Reading a Nanobody Interface on an Iron Chaperone from Lactococcus

Phe118 is the landmark of this site: a broad aromatic side chain on a target helix, with charged residues close by. The target is an iron chaperone from Lactococcus, and the stretch shown here may be one domain of it. The binder is a nanobody, a single antibody domain that reaches its target mainly through three loops, CDR1, CDR2 and CDR3. Residues are numbered sequentially along each chain.

Target sequence: MTAEDYYATLDSSQDPHVLALRKLIMENAQVEELIAWSMPTFKLKATGKNFLSIKATKKFVSLYIFQDKGGDSVQQEIIFDTFKDYAPSTGGGGQMITVRFDYKKNLPEQLLKDFIQFQVKAVTEK

Starting nanobody sequence: EVQLVESGGGVVQPGGSLRLSCVASRILSSKSPIAWYRQTPGNQRDWLATIIDPEAKLYADSVKGRFTVSRDNAKNTVYLQMNSLRPEDTALYYCRDRNTKYWGQGTLVTVSS

Computed backbone of the complex, before any changes:
Amino acid sequence: MTAEDYYATLDSSQDPHVLALRKLIMENAQVEELIAWSMPTFKLKATGKNFLSIKATKKFVSLYIFQDKGGDSVQQEIIFDTFKDYAPSTGGGGQMITVRFDYKKNLPEQLLKDFIQFQVKAVTEK
Amino acid sequence: EVQLVESGGGVVQPGGSLRLSCVASRILSSKSPIAWYRQTPGNQRDWLATIIDPEAKLYADSVKGRFTVSRDNAKNTVYLQMNSLRPEDTALYYCRDRNTKYWGQGTLVTVSS
Repeated sequence: MTAEDYYATLDSSQDPHVLALRKLIMENAQVEELIAWSMPTFKLKATGKNFLSIKATKKFVSLYIFQDKGGDSVQQEIIFDTFKDYAPSTGGGGQMITVRFDYKKNLPEQLLKDFIQFQVKAVTEK
Repeated sequence: EVQLVESGGGVVQPGGSLRLSCVASRILSSKSPIAWYRQTPGNQRDWLATIIDPEAKLYADSVKGRFTVSRDNAKNTVYLQMNSLRPEDTALYYCRDRNTKYWGQGTLVTVSS
């Protein structure tokens, strides 16, 4: 399965949010897109590590935000603060944080753009 | 060990401005994220802004365009410039970094209508 195959499975209720999120990621970070865990996964070219993943569900699109080293509590606070209204949760033993964007609500495009740029700096500049 | 001390609060009229300071007791890493929060009685602290450096800042929607966070690493200080203040901005304001184990006393901002 290719990333393009995955996006081709989306229905019209999902397309606007999922494709917009993909575009925001591709435009605001230097990434390689591939399929991992049956989901579009974006690796930062500068680090070779997983940076973000997208999962389209029936009611919302999830953004998975990967963390360096088993979860940095300050980074978790920043992400939970930033996306407080988007149902943030931890997963993978604290190694990633999930945020969720309901298809019935506007995608917060400016917030996402600002966060992607912020997060690139956060993970590449230690 | 490292403590952050907030200052610069006061009483202002609606539409006014204040600059808050957050001074560290020891030299901070230039890359440590520093964040501002505020709290009203009976409510949880609300996040306002985060800064790593001049090119990496985030703002809550409620303050974007009115508040600006900045950082002077030579002075171990983070600033929150608050413009176009409204009565609903009345709160106790706090800063925080990853080395801070507890919340300080904060600095009180009162916007009287």

Two target helices form most of the site. One carries Val74, Glu77, Ile78, Asp81 and Thr82; the other carries Asp114, Phe115, Phe118 and Lys121. Greasy patches therefore sit beside both negative and positive charges. In the starting model, the binder's Thr50, Ile52, Ala56 and Leu58 all rest against Phe118, while its Arg96 forms a salt bridge with Glu77 and its Glu55 forms one with Lys121.

Structure prediction, not measurement, supplies every pose and every binding call here. Whether any of these designs really binds is unknown. Each mutant is compared with the parent sequence, meaning the best design so far, and replaces it only if it is predicted to do better. Try to answer each question before reading on.

Is the R98I mutant expected to keep, gain or lose binding to the target?

Prediction: Likely to gain binding, by a large margin; R98I joins the parent sequence. Position 98 lies in CDR3, where the old arginine touches only Val74 of the target. Isoleucine reaches Val74, Glu77 and Ile78. A plausible reason is that a nonpolar side chain suits Val74 and Ile78 better than a charged one. Elsewhere, the backbone of Glu55 gains a hydrogen bond to Lys121, while Thr50 leaves Ile78.

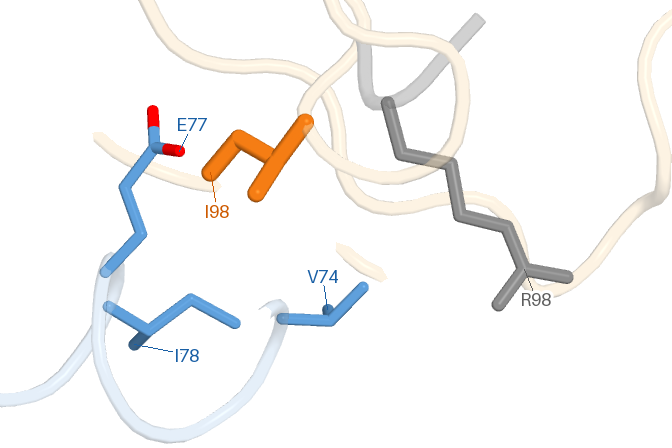
Close-up of R98I, with the old binder laid onto the new pose: old side chain gray, new one orange, and target residues Val74, Glu77 and Ile78 blue. Only one of the repeated predictions is pictured each time, with dashes for its possible hydrogen bonds; only those that persist from model to model count as bonds in the text.

How does the mutant carrying D53E and L58V fare against the target, compared with the parent sequence?

Prediction: It fares far worse, so the parent stays as it was. Both positions are in CDR2. Residue 53 keeps its negative charge near the target's Glu125, an unfavorable pairing before and after. Leu58 touches Asp114, Phe115 and Phe118, but valine keeps only Phe118. The smaller side chain probably covers less of the greasy surface. Salt bridges from Asp46 to Lys84 and from Glu55 to Lys121 also disappear, and the pair cannot be separated here.

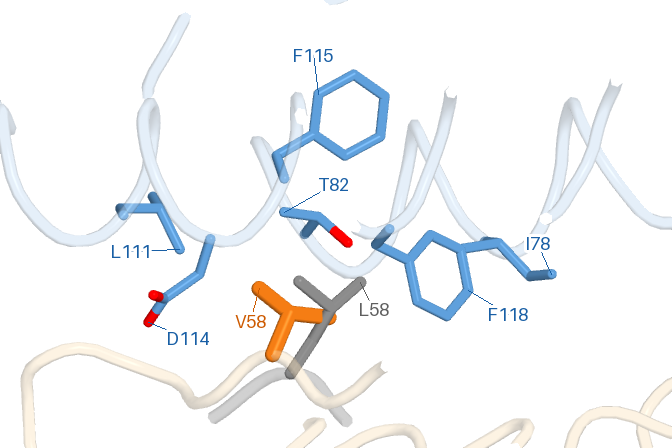
Close-up of L58V among target residues Ile78, Thr82, Leu111, Asp114, Phe115 and Phe118.

Is binding lost with D53R plus K101N?

Prediction: Yes, binding declines sharply, and neither swap is kept. In CDR2, Arg53 turns a clash of like charges into a salt bridge with the target's Glu125. In CDR3, Lys101 gives up its salt bridge with Glu77, and asparagine makes no lasting contact. Glu55 also loses its salt bridge with Lys121. One possible reading is that the new charge pair doesn't make up for those lost, though the two swaps are not tested apart.

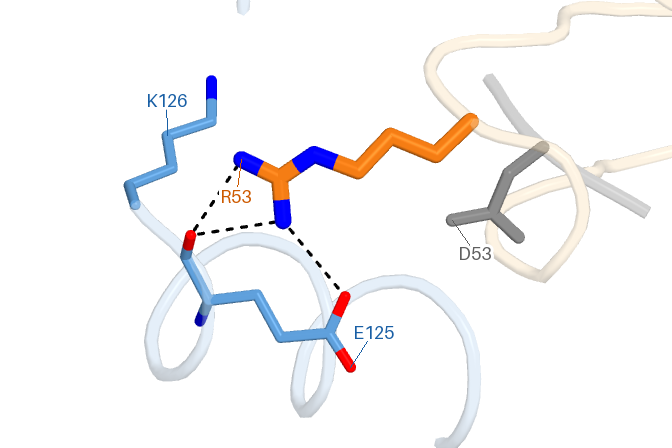
Close-up of D53R beside target residues Glu125 and Lys126.

Give me a call on N99D with K101F: keep, cut, or indifferent?

Prediction: Cut; binding worsens by a large margin. Both residues are in CDR3. In the parent, Asn99 only grazes Val74, while Lys101 forms a salt bridge with Glu77. The mutant's model settles on no dependable placement, so its new contacts can't be read. Phenylalanine has no charge to offer Glu77, which may contribute, but the added aspartate could matter too.

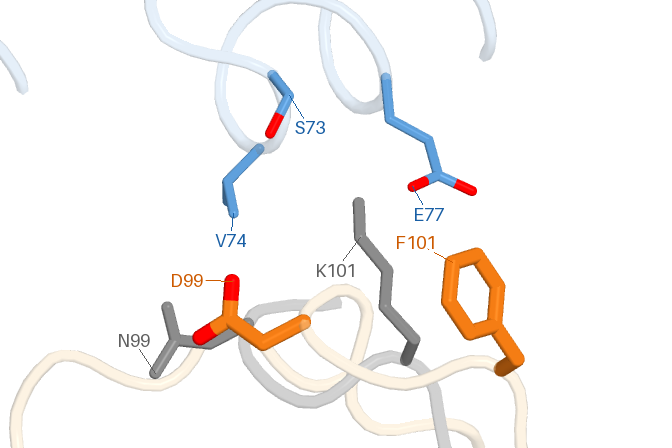
Close-up of N99D and K101F near target residues Ser73, Val74 and Glu77.

Categorise L58Y together with Y59R: affinity-enhancing, affinity-reducing, or affinity-neutral.

Prediction: Affinity-reducing, strongly so; the parent sequence stands. These neighbors sit in CDR2. Leu58 lies against Asp114, Phe115 and Phe118, whereas Tyr59 makes only a light touch on Leu111. No trustworthy pose emerges for the mutant. The larger, more polar tyrosine may fit poorly where leucine sat, but Arg59 arrives with it and shares the doubt.

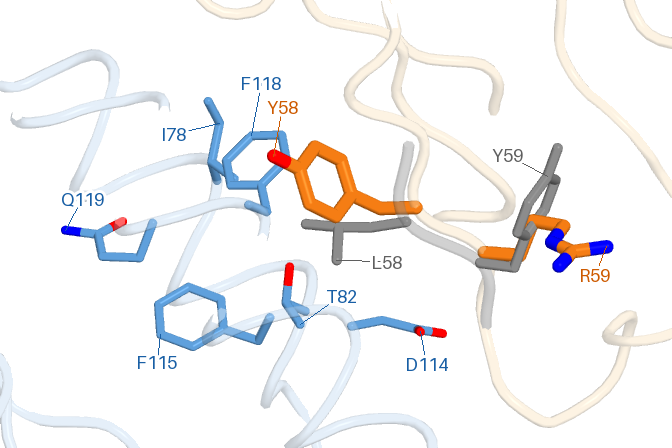
Close-up of L58Y and Y59R, with the mutant laid onto the earlier design's pose, near target residues Ile78, Thr82, Asp114, Phe115, Phe118 and Gln119.

Is the mutant with I52F and L58W expected to keep, gain or lose binding?

Prediction: Likely to lose binding, and heavily; both swaps are dropped. In the parent's CDR2, Ile52 rests on Phe118, and Leu58 covers Asp114, Phe115 and Phe118. Both replacements are aromatic and larger, and the model can't place the mutant reliably. Crowding is a reasonable suspicion, since nonpolar character alone evidently isn't enough, but which swap does the harm stays open.

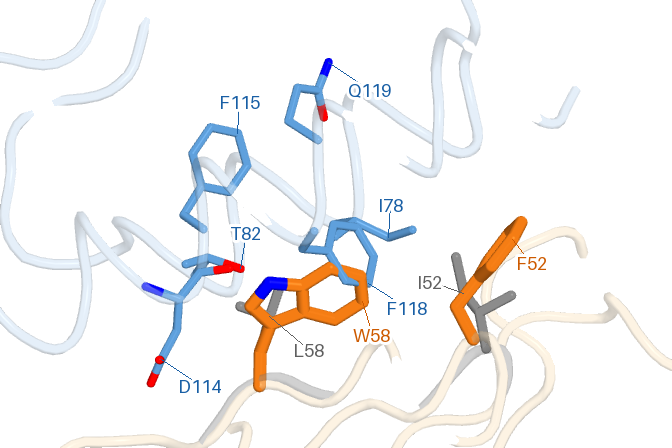
Close-up of I52F and L58W, with the mutant laid onto the earlier design's pose, near target residues Ile78, Thr82, Asp114, Phe115, Phe118 and Gln119.

How does L58M, on its own, fare compared with the parent sequence?

Prediction: It fares worse, a plain loss rather than a collapse, and leucine stays. This swap isolates position 58 in CDR2. Methionine still touches Phe115 and Phe118 and picks up Thr82, but it lets go of Asp114. Asp53 gains a salt bridge with Lys121 while the backbone of Glu55 loses its hydrogen bond there. Methionine is more flexible than leucine, so holding it in place may cost more.

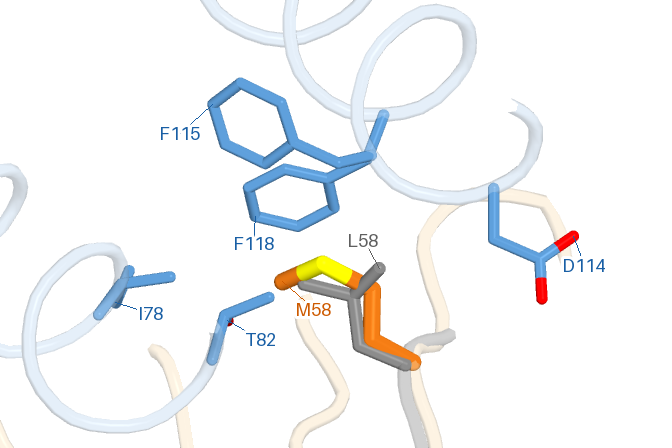
Close-up of L58M among target residues Ile78, Thr82, Asp114, Phe115 and Phe118.

Is binding lost with E55L?

Prediction: No, it's preserved at about the same level, though without a gain the parent keeps its glutamate. Glu55, in CDR2, holds the target's Lys121 through a salt bridge, side-chain packing and a backbone hydrogen bond. Leucine merely brushes that lysine. Trp47 gains contact with Lys84, which may offset part of the loss, but the contacts alone don't explain so even a result.

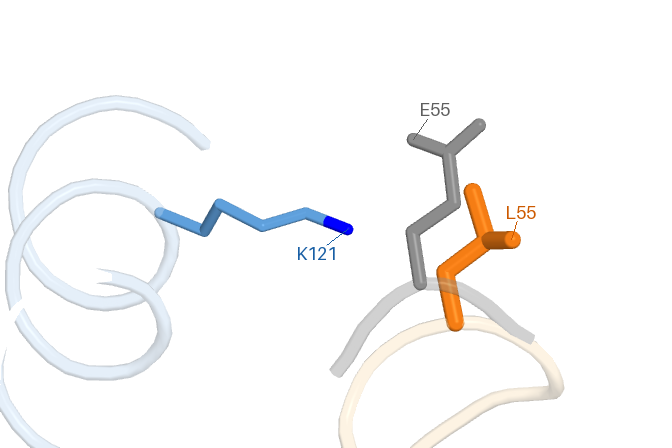
Close-up of E55L beside target residue Lys121.

Give me a call on L58N with I98F: keep, cut, or indifferent?

Prediction: Cut; binding worsens by a large margin. Leu58 of CDR2 sits on Asp114, Phe115 and Phe118, and Ile98 of CDR3 on Val74, Glu77 and Ile78. With both replaced, the model finds no dependable pose. Polar asparagine is a poor match for the two phenylalanines, which may be part of the trouble, but this mutant can't show what Phe98 contributes.

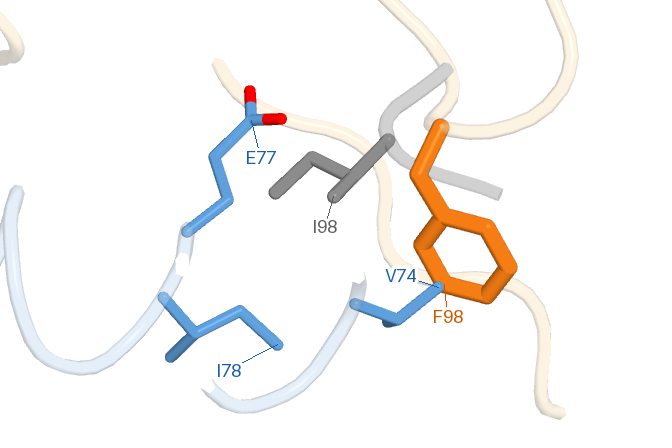
Close-up of I98F, with the mutant laid onto the earlier design's pose, near target residues Val74, Glu77 and Ile78.

Categorise D53P: affinity-enhancing, affinity-reducing, or affinity-neutral.

Prediction: Affinity-neutral, so the parent sequence is unchanged. Asp53 in CDR2 sits near the target's Glu125, negative facing negative. Proline removes that repulsion but makes no steady contact of its own. Trp47 gains Lys84 and Ile52 gains Ile78, while Leu58 loses Phe115, Ile98 loses Ile78, and the backbone of Glu55 loses its bond to Lys121. The gains and losses may roughly cancel.

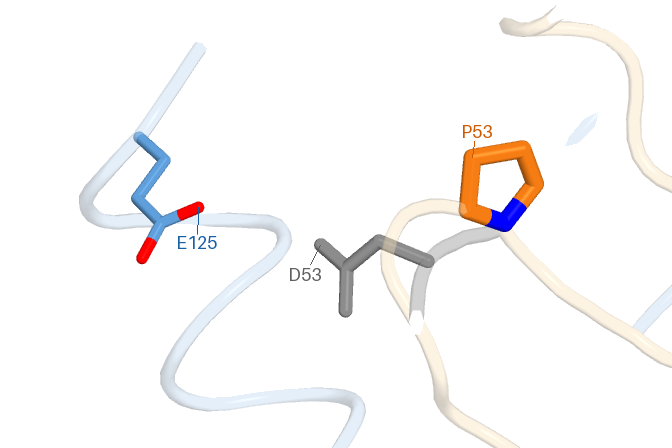
Close-up of D53P beside target residue Glu125.

Is the mutant with L58D and K101I expected to keep, gain or lose binding?

Prediction: Likely to lose binding, again by a large margin; neither swap goes forward. Leu58 in CDR2 contacts Asp114, Phe115 and Phe118, and Lys101 in CDR3 pairs with Glu77. The mutant has no reliable pose. Aspartate would put a negative charge near Asp114, and isoleucine can't form a salt bridge with Glu77. Either change could hurt, and the result doesn't divide the blame.

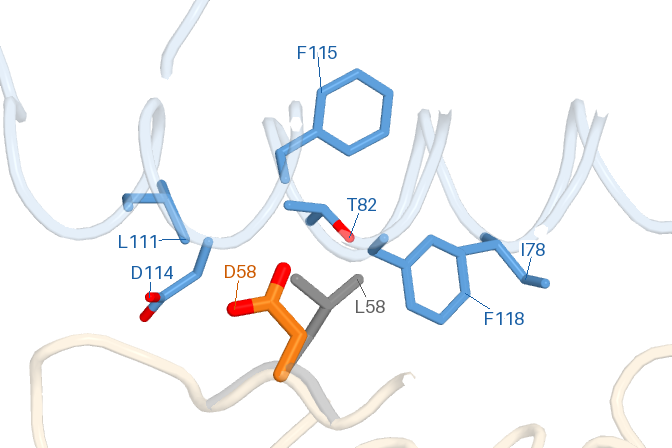
Close-up of L58D, with the mutant laid onto the earlier design's pose, near target residues Ile78, Thr82, Leu111, Asp114, Phe115 and Phe118.

How does the mutant with P54E and A56L fare compared with the parent sequence?

Prediction: It fares better, and both swaps enter the parent sequence. They sit close together in CDR2. Neither Pro54 nor Glu54 makes a steady target contact. Ala56 touches Phe118, while Leu56 touches both Phe118 and Lys121. Trp47 also gains Lys84, although Ile98 loses Ile78 and the backbone of Glu55 loses its bond to Lys121. Leucine's larger nonpolar surface probably suits Phe118, but the swaps are not separated.

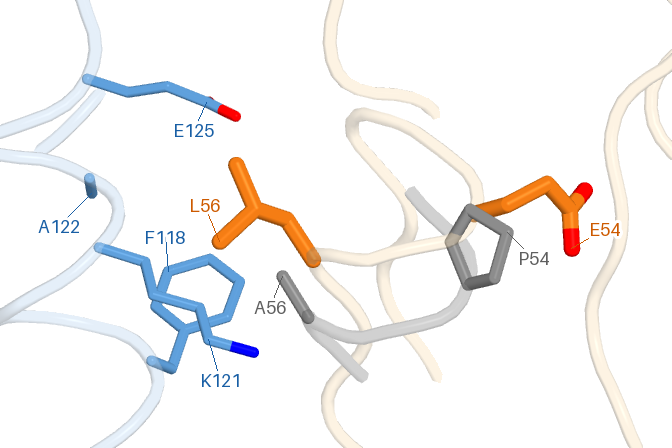
Close-up of P54E and A56L near target residues Phe118, Lys121, Ala122 and Glu125.

Is binding lost with L58R?

Prediction: Yes, binding declines steeply, and leucine remains. In the current parent, Leu58 in CDR2 contacts Thr82, Asp114, Phe115 and Phe118. Arginine might seem a natural partner for Asp114, yet the model finds no dependable pose. Placing a long, charged side chain against two phenylalanines is the likelier problem. Here the swap stands alone, so the predicted loss belongs to position 58.

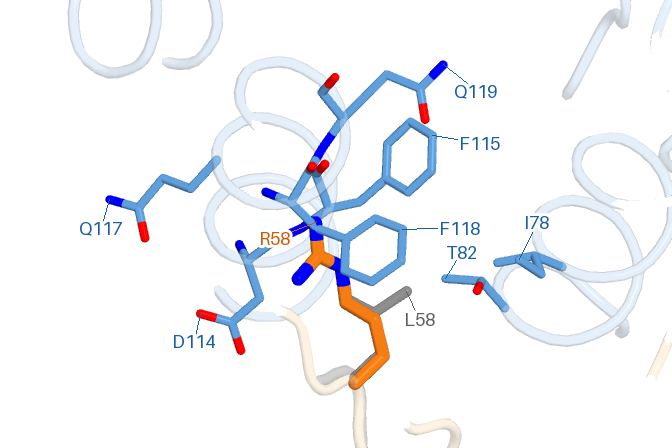
Close-up of L58R, with the mutant laid onto the earlier design's pose, near target residues Ile78, Thr82, Asp114, Phe115, Gln117, Phe118 and Gln119.

Give me a call on P33Y with I52S: keep, cut, or indifferent?

Prediction: Keep; binding improves, and both swaps join the parent sequence. In CDR1, Pro33 touches Val74 and Ile78; Tyr33 holds both and adds Phe118. In CDR2, the smaller Ser52 still touches Phe118. Thr50 gains Phe118 and Arg96 packs against Glu77, though Glu54 now lies near the like-charged Glu125. Tyrosine's larger aromatic surface may account for the gain, but serine's share is unknown.

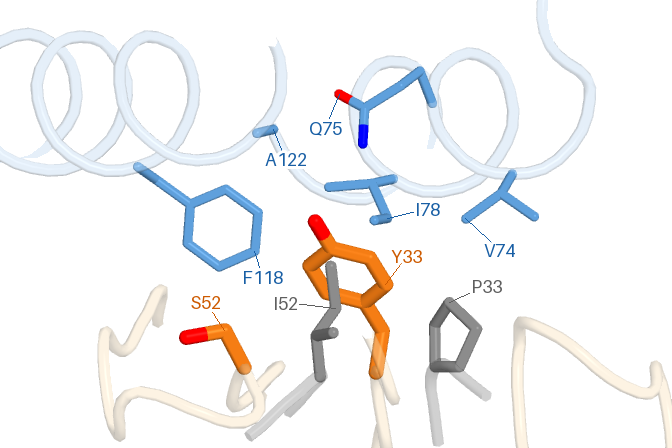
Close-up of P33Y and I52S near target residues Val74, Gln75, Ile78, Phe118 and Ala122.

Categorise Y59S together with I98V: affinity-enhancing, affinity-reducing, or affinity-neutral.

Prediction: Affinity-neutral; the parent sequence stays. In CDR2, residue 59 has only a glancing contact with Leu111, whether tyrosine or serine. In CDR3, Val98 keeps all three of isoleucine's partners: Val74, Glu77 and Ile78. Thr50 loses Phe118. The small change in nonpolar bulk at position 98 appears tolerable, in keeping with the flat result.

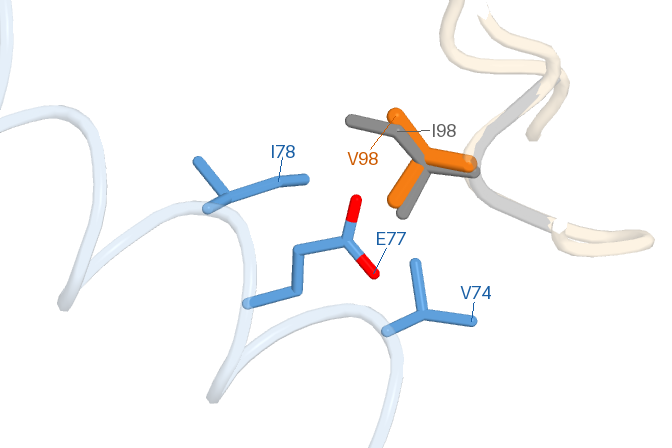
Close-up of I98V beside target residues Val74, Glu77 and Ile78.

Is I98F, now on its own, expected to keep, gain or lose binding?

Prediction: Likely to keep it, at about the same level, so isoleucine stays. In CDR3, Phe98 touches the same Val74, Glu77 and Ile78. Tyr33 loses Val74 and Arg96 loses its packing on Glu77, with no clear penalty. The site seems to accept an aromatic here as another nonpolar option. That makes Phe98 a less likely culprit in the earlier mutant with L58N, although the parent has since changed.

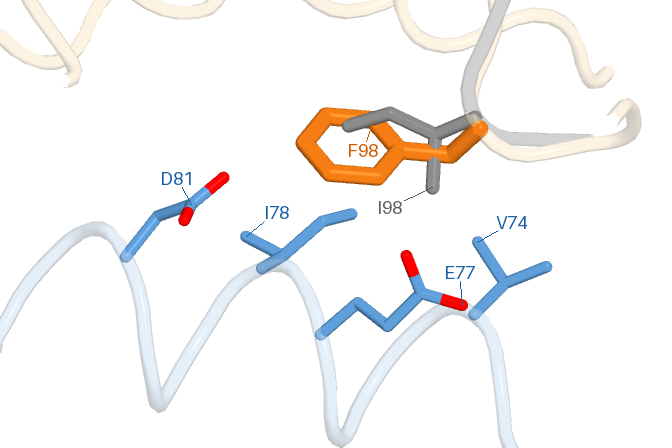
Close-up of I98F near target residues Val74, Glu77, Ile78 and Asp81.

How does the mutant with L58W and R96Y fare compared with the parent sequence?

Prediction: It fares far worse, and the parent sequence is kept. Leu58 in CDR2 contacts Thr82, Asp114, Phe115 and Phe118; Arg96 in CDR3 packs on Glu77 and forms a salt bridge with it. The mutant yields no reliable pose. Tryptophan may be too large for leucine's place, and tyrosine lacks arginine's positive charge, but the pair leaves their shares unresolved.

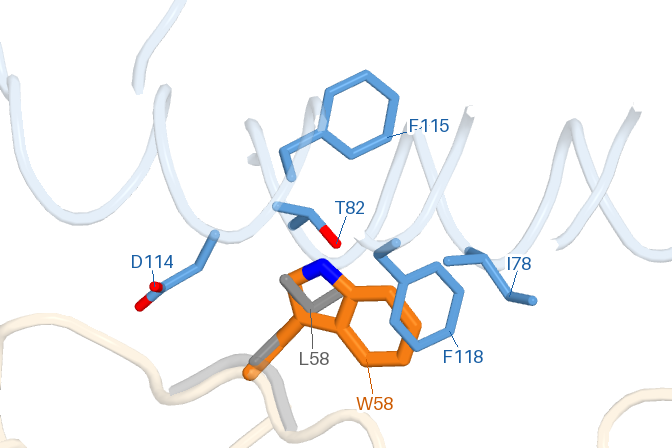
Close-up of L58W, with the mutant laid onto the earlier design's pose, near target residues Ile78, Thr82, Asp114, Phe115 and Phe118.

The overall best is therefore the parent that emerged from P33Y with I52S. It carries P33Y, I52S, P54E, A56L and R98I, and is predicted to bind far better than the start, with a confidently modelled interface.

Best nanobody sequence: EVQLVESGGGVVQPGGSLRLSCVASRILSSKSYIAWYRQTPGNQRDWLATISDEELKLYADSVKGRFTVSRDNAKNTVYLQMNSLRPEDTALYYCRDINTKYWGQGTLVTVSS

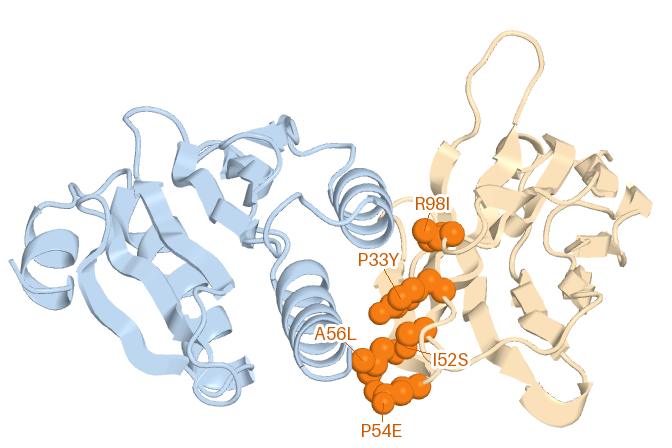
The whole final complex, with the target pale blue, the binder pale orange, and the side chains that differ from the start shown as orange spheres.

What does this target want from a binder? The predictions most clearly favor leucine at position 58, against Phe115, Phe118, Asp114 and Thr82. Every replacement tried there does worse. Methionine and arginine show it alone; valine, tyrosine, tryptophan, asparagine and aspartate were tried only in company. Position 98 wants a nonpolar side chain facing Val74 and Ile78: isoleucine is far ahead of arginine, while phenylalanine and, alongside Y59S, valine do about as well.

Tyrosine at 33 and leucine at 56 add contact with Phe118 and look favorable, though each arrived with a partner swap. Positive charges at 96 and 101 suit Glu77, and mutants that lose either one fare far worse, but always with a second change present. Positions 53 and 55 look more forgiving: proline replaces Asp53, and leucine Glu55, at little predicted cost. What to avoid, then, is charge or extra bulk at 58, arginine at 98, and casually giving up the positive charges that face Glu77.